# Designing a minibinder for a response regulator receiver domain

This site mixes hydrophobic side chains with charged ones, so a binder has to cover nonpolar surface without stranding the charges beside it. The target is a response regulator receiver domain-containing protein from the Rhizobium/Agrobacterium group. All structures and binding effects described here, however plausible, are computed predictions and have not been measured.

Target sequence: MRILIVEDEPIIALELERIVREEGHQVVGLAATLEQALAHAHRTDAALVDVGLADGASGAVLARRLIDRFQIKVIFITGAPGAIGSGLEGSLDVIAKPFTDDAVRRSLARAVVVP

Starting binder: MSREMRRERRRVRRFFERARREFKRLLPEYSDEEVDKGIAHLFTVHTGIPYDELMEGDDEELADLVEEVDFDQLFEDILEVLRRLKERLRRQQQ

Predicted complex (target, then binder):
């Protein structure tokens, strides 16, 4: 799959990139802002999206647009998973920070099998 | 028994002190909070051990959690990530 990573903390973005590539997926980009993420949307199958982005836009706003307009499978990554509840409607999964390799691998595997 | 378990807590503390020192040496622009969060994140990603469980457990719980952790290998894995981050930031100046 073609995976977009939306994360403004560079260490977290690099670790996500590593895991995604180890699972045999392509990383189409690392985006720290809504604008950067949208530039990749047309060539993205699934996105790992941090809920709290530094540009003032929430990951939920970005994810809504990715899902509704581009039909991108969205997996949220958040330090406050309870604040999302059951996730944003239409999202595939929610991963708590700090995450494990296995949590990310399981969410990516689920994205492969969901139409 | 409890002396041995206190030894494991001390080993864990030394690991985090080493990692913090190298993080600040390689990436001096990062704040103390960013360093601590980054190391905690890298610990959990590479060991599978939730950082909160490690820090909130008593000496016996901590010793059980880290029983199979190879701290020398973990340190090298973390250094590799930090070196890659430093290299990426240096290249962005071009």
């Amino acid at each position: 799959m073609r995976i977009l990573i939306v994360e403004d903390e560079p260490i977290i973005a690099l670790e996500l990139e590593r895991i995604v590539r180890e699972e045999g997926h392509q990383v189409v980009g690392l985006a720290a802002t809504l604008e950067q993420a949208l530039a990749h949307a047309h060539r993205t199958d699934a996105a790992l999206v941090d809920v709290g982005l530094a540009d003032g836009a929430s990951g939920a706003v970005l994810a809504r647009r990715l899902i509704d307009r581009f039909q991108i499978k969205v997996i949220f990554i958040t330090g406050a998973p309870g604040a999302i509840g059951s996730g944003l409607e239409g999202s595939l999964d929610v991963i708590a920070k700090p995450f494990t390799d296995d949590a990310v691998r399981r969410s990516l595997a689920r994205a492969v099998v969901v139409p | 028994m409890s002396r041995e378990m206190r030894r494991e807590r001390r080993r864990v503390r030394r690991f985090f002190e080493r990692a913090r020192r190298e993080f600040k040496r390689l990436l001096p622009e990062y704040s103390d909070e960013e360093v601590d969060k980054g190391i905690a994140h890298l610990f959990t990603v590479h060991t599978g051990i939730p950082y909160d469980e490690l820090m909130e457990g008593d000496d016996e719980e901590l010793a059980d959690l880290v029983e199979e952790v190879d701290f020398d290998q973990l340190f090298e894995d973390i250094l590799e990530v930090l070196r890659r981050l430093k290299e990426r930031l240096r290249r962005q100046q071009q």

The 94-residue binder meets the target mainly through its second and fifth helices, with a contribution from the first. Each mutant is built on and compared with the reference, meaning the best design so far, which is initially the starting binder.

## V45W

Binder Val45, in helix 2, packs against target Phe99. By the model's reckoning, the V45W mutant is a weaker binder than the reference. It has no reliable docked pose, perhaps because the indole is too large for the space beside Phe99.

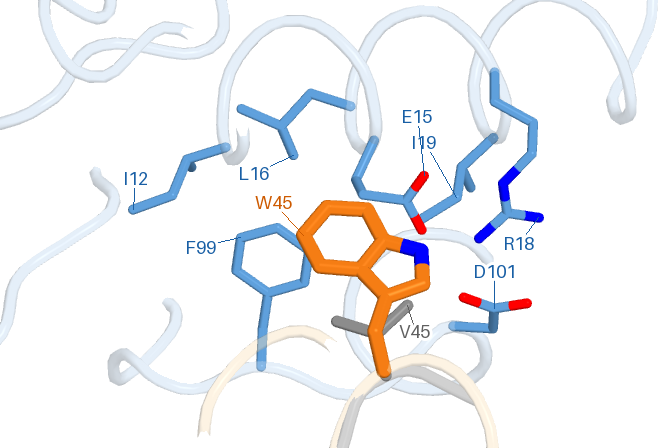
An overlay shows V45W near target Ile12, Glu15, Phe99 and Asp101, with the old side chain gray, the new one orange and target residues blue. These views use one predicted model apiece and draw its polar contacts as dashes; the text follows the consensus of the predictions, so the two can differ.

## L42V

Binder Leu42, also in helix 2, rests on target Ile11 and Glu15. Following L42V, the binder is predicted to hold the target about as tightly as the reference does. It docks differently, however, with Val42 against target Pro10, so the tie does not show that valine can fill leucine's role. Leucine stays.

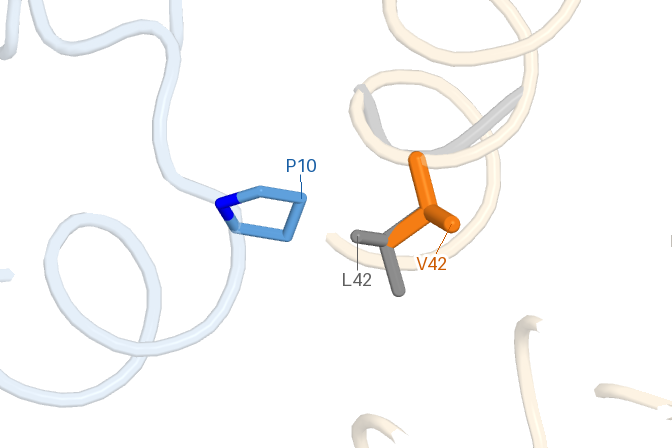
An overlay shows L42V beside target Pro10.

## R84L

Binder Arg84, in helix 5, only grazes target Leu14. It is changed to leucine, and the computed outcome is a decline in binding. The model cannot place the mutant with confidence, which the loss of so light a contact does not explain.

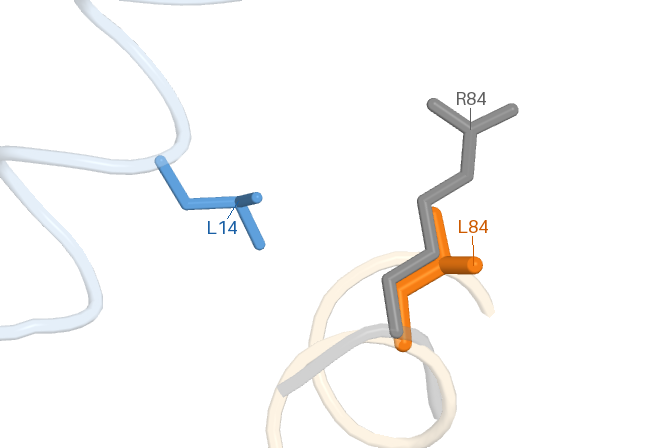
R84L is shown with target Leu14.

## L85I

Binder Leu85, in helix 5, lies against target Ile11 and Leu14. The model rates the L85I mutant a weaker binder than the reference and finds no dependable pose. Isoleucine is just as hydrophobic but branches closer to the backbone, which suggests that shape matters here.

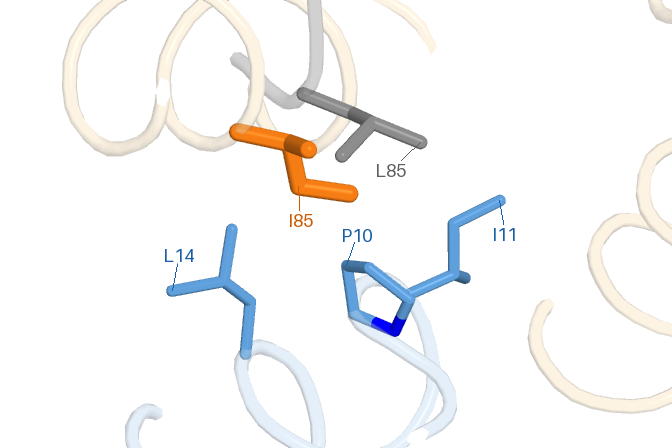
L85I is shown with target Pro10, Ile11 and Leu14.

## L85R

The same leucine, on target Ile11 and Leu14, now becomes arginine. Following L85R, the binder is expected to bind less tightly. Its placement is uncertain. Arginine probably loses leucine's fit while also bringing a charge onto a nonpolar patch.

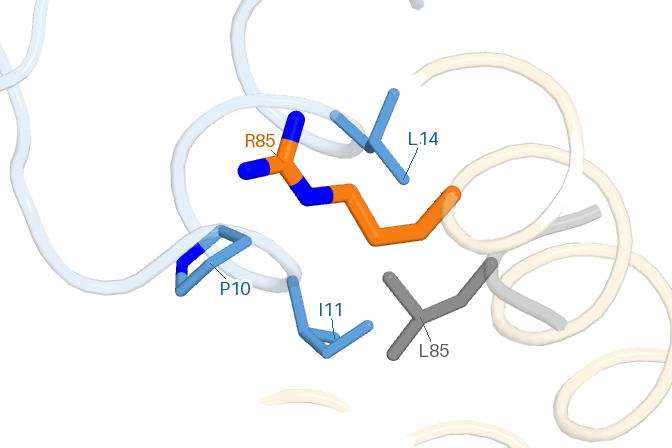
L85R is shown with target Pro10, Ile11 and Leu14.

## L42K

Lysine replaces binder Leu42, which touches target Ile11 and Glu15. The predicted outcome is a decline in binding, and no convincing pose emerges. Lysine could in principle pair with Glu15, but hydrophobic cover for Ile11 may be worth more.

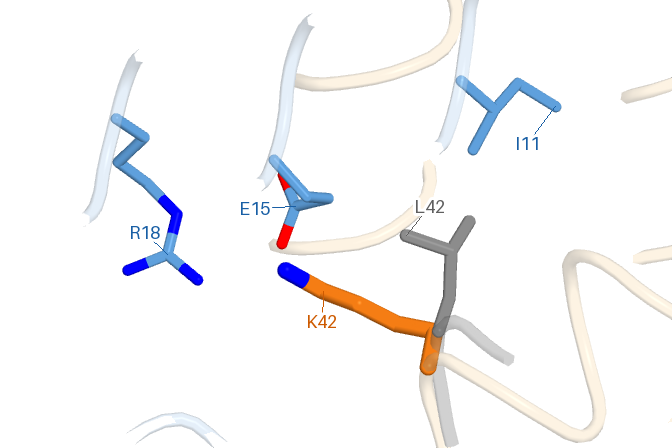
An overlay shows L42K with target Ile11, Glu15 and Arg18.

## F23N

Binder Phe23 reaches from helix 1 to pack against target Ile11. By the model's reckoning, the F23N mutant binds more weakly than the reference. Its docking is unresolved. A small polar amide is probably a poor substitute for the ring, both against Ile11 and among the binder's own helices.

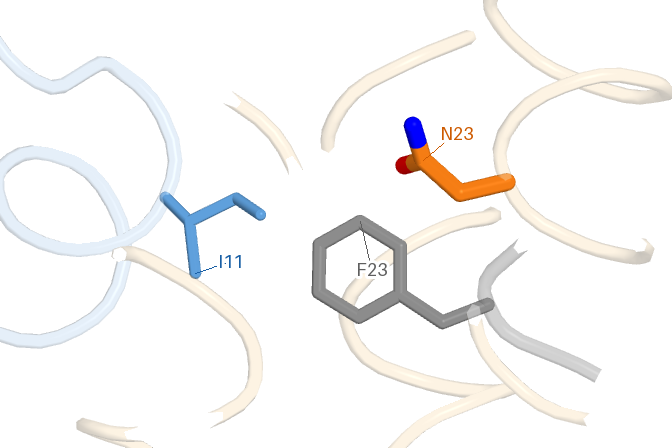
F23N is shown with target Ile11.

## L42Y

Tyrosine takes the place of binder Leu42 over target Ile11 and Glu15. Following L42Y, the binder is expected to hold the target less tightly, and it lacks a trustworthy pose. Taken with valine and lysine, this suggests that the original docking needs an aliphatic side chain of about leucine's size.

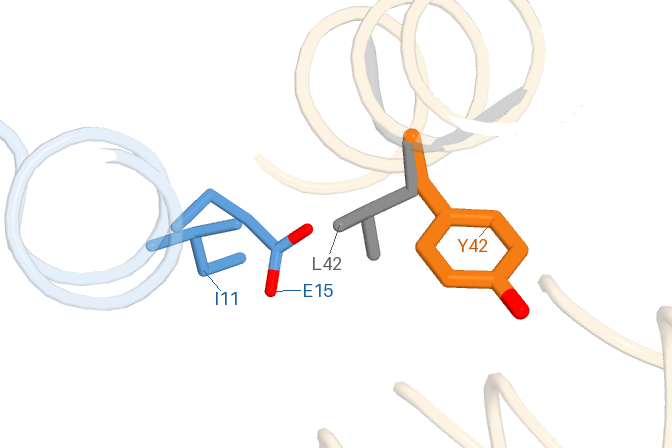
An overlay shows L42Y with target Ile11 and Glu15.

## H46F

Binder His46, in helix 2, forms a hydrogen bond with target Glu15. It is changed to phenylalanine, and modelled binding declines. The mutant has no well-defined pose. A phenyl ring cannot donate that hydrogen bond, so the carboxylate is probably left without its partner.

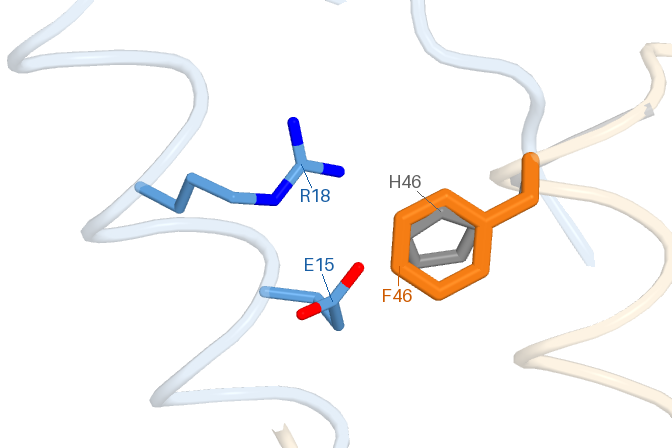
An overlay shows H46F with target Glu15 and Arg18.

## R84F

Phenylalanine replaces binder Arg84, which brushes target Leu14. The model makes the R84F mutant a weaker binder than the reference and cannot dock it reliably. The contacts give no clear reason, although both this change and R84L remove a positive charge.

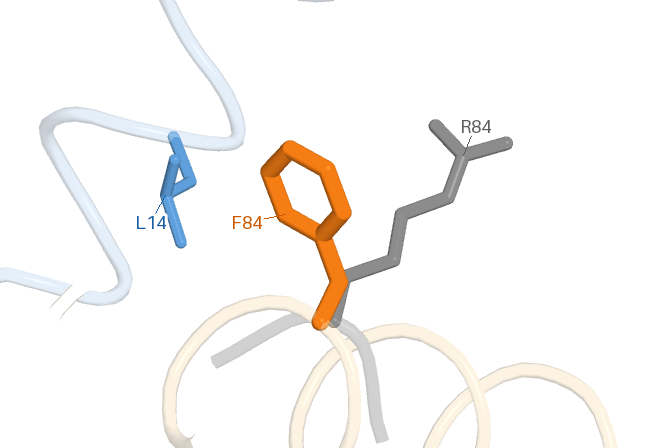
R84F is shown with target Leu14.

## R88F

Binder Arg88, in helix 5, leans on target Leu14 and forms a salt bridge with target Glu17. Following R88F, the binder is predicted to bind far more tightly, and this mutant becomes the reference.

Phe88 keeps the Leu14 contact and also covers target Pro10 and Leu30. Elsewhere, binder Leu89 now meets Pro10, binder His46 packs against Glu15, and binder Val45 gains a backbone-to-backbone hydrogen bond with target Asp101. Burying this hydrophobic patch probably outweighs the lost salt bridge, and the new contacts in helix 2 suggest that the whole binder seats better.

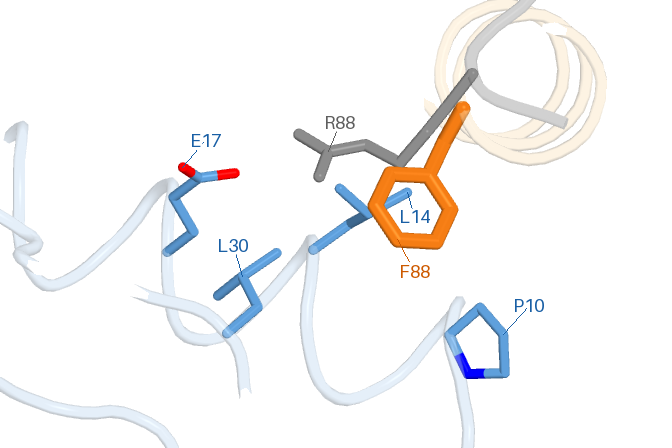
R88F is shown with target Pro10, Leu14, Glu17 and Leu30.

## H41Y

Binder His41, in helix 2, sits against target Ile12 and Phe99. It is changed to tyrosine, and the computed result is poorer binding. The binder adopts another pose, in which Tyr41 hydrogen-bonds to the backbone of target Glu7 and touches Pro10, Ala13, Leu30, Ala31 and Ala32. The larger ring may not fit histidine's site, and its new contacts apparently do not make up for the move.

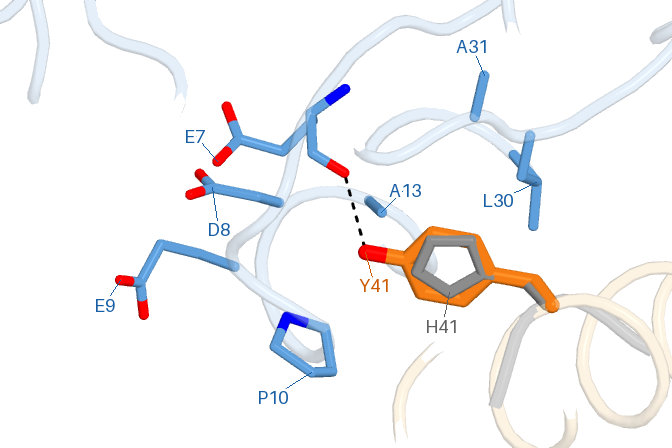
An overlay shows H41Y near target Glu7, Pro10, Ala13, Leu30 and Ala31.

## H46R

Binder His46 both packs against target Glu15 and hydrogen-bonds to it. By the model's reckoning, the H46R mutant is a stronger binder than the reference, so the change is carried forward with R88F.

Arg46 forms a salt bridge with Glu15 and lies along target Arg18, while binder Val81 loses its packing against Glu15. The salt bridge appears to outweigh any repulsion between the neighboring arginines. Histidine, phenylalanine and arginine together suggest that this position needs a hydrogen-bond donor, preferably a charged one.

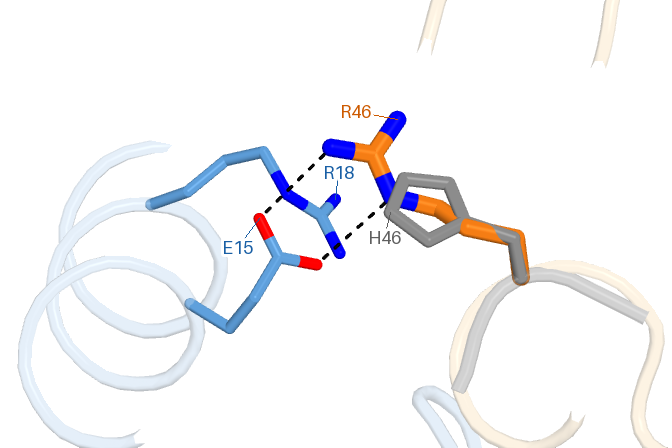
H46R is shown with target Glu15 and Arg18.

## R84E

In the current reference, binder Arg84 forms a salt bridge with target Glu17, the former partner of Arg88. Following R84E, the binder is expected to bind less tightly. Glu84 makes only faint contact with target Leu14, and the bridge is gone. A preference for positive charge near this acidic part of the target would fit all the substitutions at 84, even though the starting design shows no such bridge.

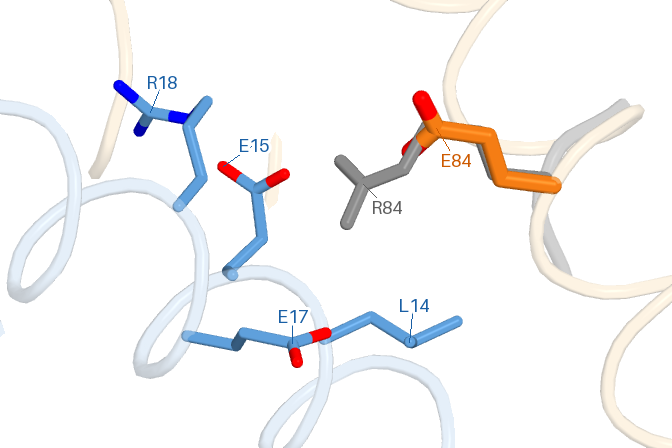
R84E is shown with target Leu14, Glu15, Glu17 and Arg18.

## V81A

Binder Val81, in helix 5, now only skims target Ile11 and Glu15. It is changed to alanine, and the predicted outcome is an improvement in binding. V81A joins R88F and H46R in the reference. Ala81 retains just a light touch on Glu15, so the contacts do not explain the gain. A smaller side chain may leave more room for Glu15 to pair with binder Arg46.

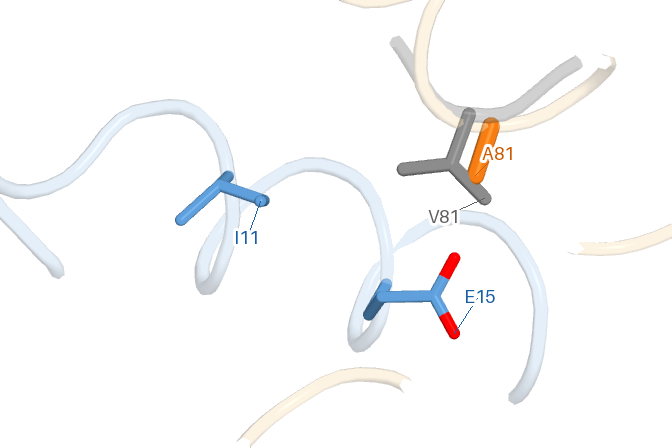
V81A is shown with target Ile11 and Glu15.

## I39V

Binder Ile39, in helix 2, makes no lasting contact with the target. The model rates the I39V mutant about as good a binder as the reference. Val39 also stays clear of the target, and losing a methyl group there seems to matter little. Isoleucine stays.

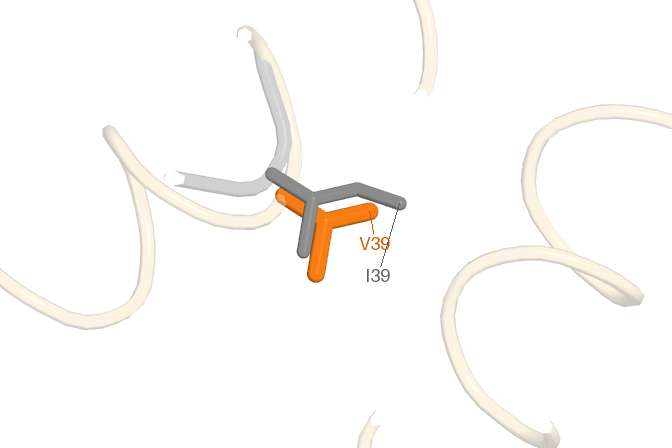
I39V is shown with no target residue close enough to draw.

## L27F

Binder Leu27 lies in a loop and has no persistent target contact. Following L27F, the binder is predicted to bind less tightly. Phe27 does not engage the target either, so the cause may be indirect, such as disturbed packing within the binder.

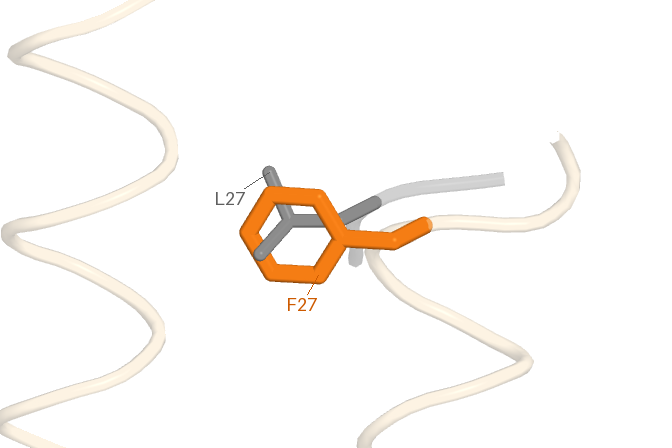
L27F is shown with no target residue close enough to draw.

## The resulting design

The best design overall is H46R/V81A/R88F. It is predicted to bind far better than the starting binder, and its interface is modelled with confidence.

Final binder: MSREMRRERRRVRRFFERARREFKRLLPEYSDEEVDKGIAHLFTVRTGIPYDELMEGDDEELADLVEEVDFDQLFEDILEALRRLKEFLRRQQQ

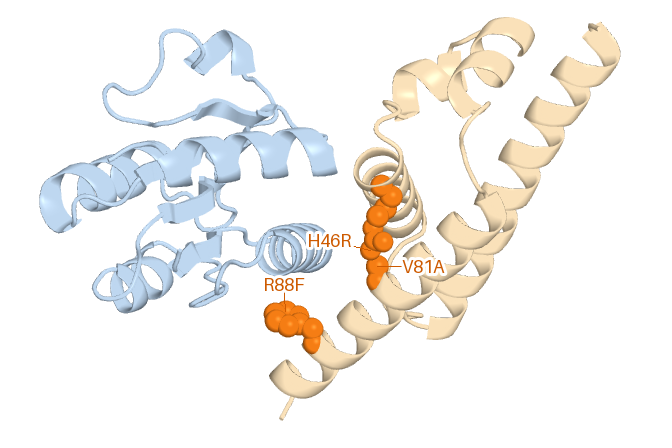
The final complex shows the target in pale blue, the binder in pale orange and the side chains changed from the start as orange spheres.

## What this target wants from a binder

The predictions favor close hydrophobic cover of target Pro10, Ile11, Leu14 and Leu30. The binder supplies it with phenylalanines at 23 and 88 and leucines at 42, 85 and 89, and the ring at 88 brings the largest computed gain. Beside this patch, binder His41 and Val45 pack against target Phe99, with His41 also on Ile12 and the Val45 backbone bonded to Asp101. Binder Thr44 rests on target Pro98, although neither it nor Leu89 is tested by substitution.

For the acidic residues, the predictions favor arginine at binder position 46, facing target Glu15, and at 84, facing target Glu17, with a small side chain at 81. They argue against larger rings at 41, 42, 45 or the loop position 27, polar or charged replacements at 23, 42 or 85, isoleucine at 85, phenylalanine at 46, and hydrophobic or acidic residues at 84.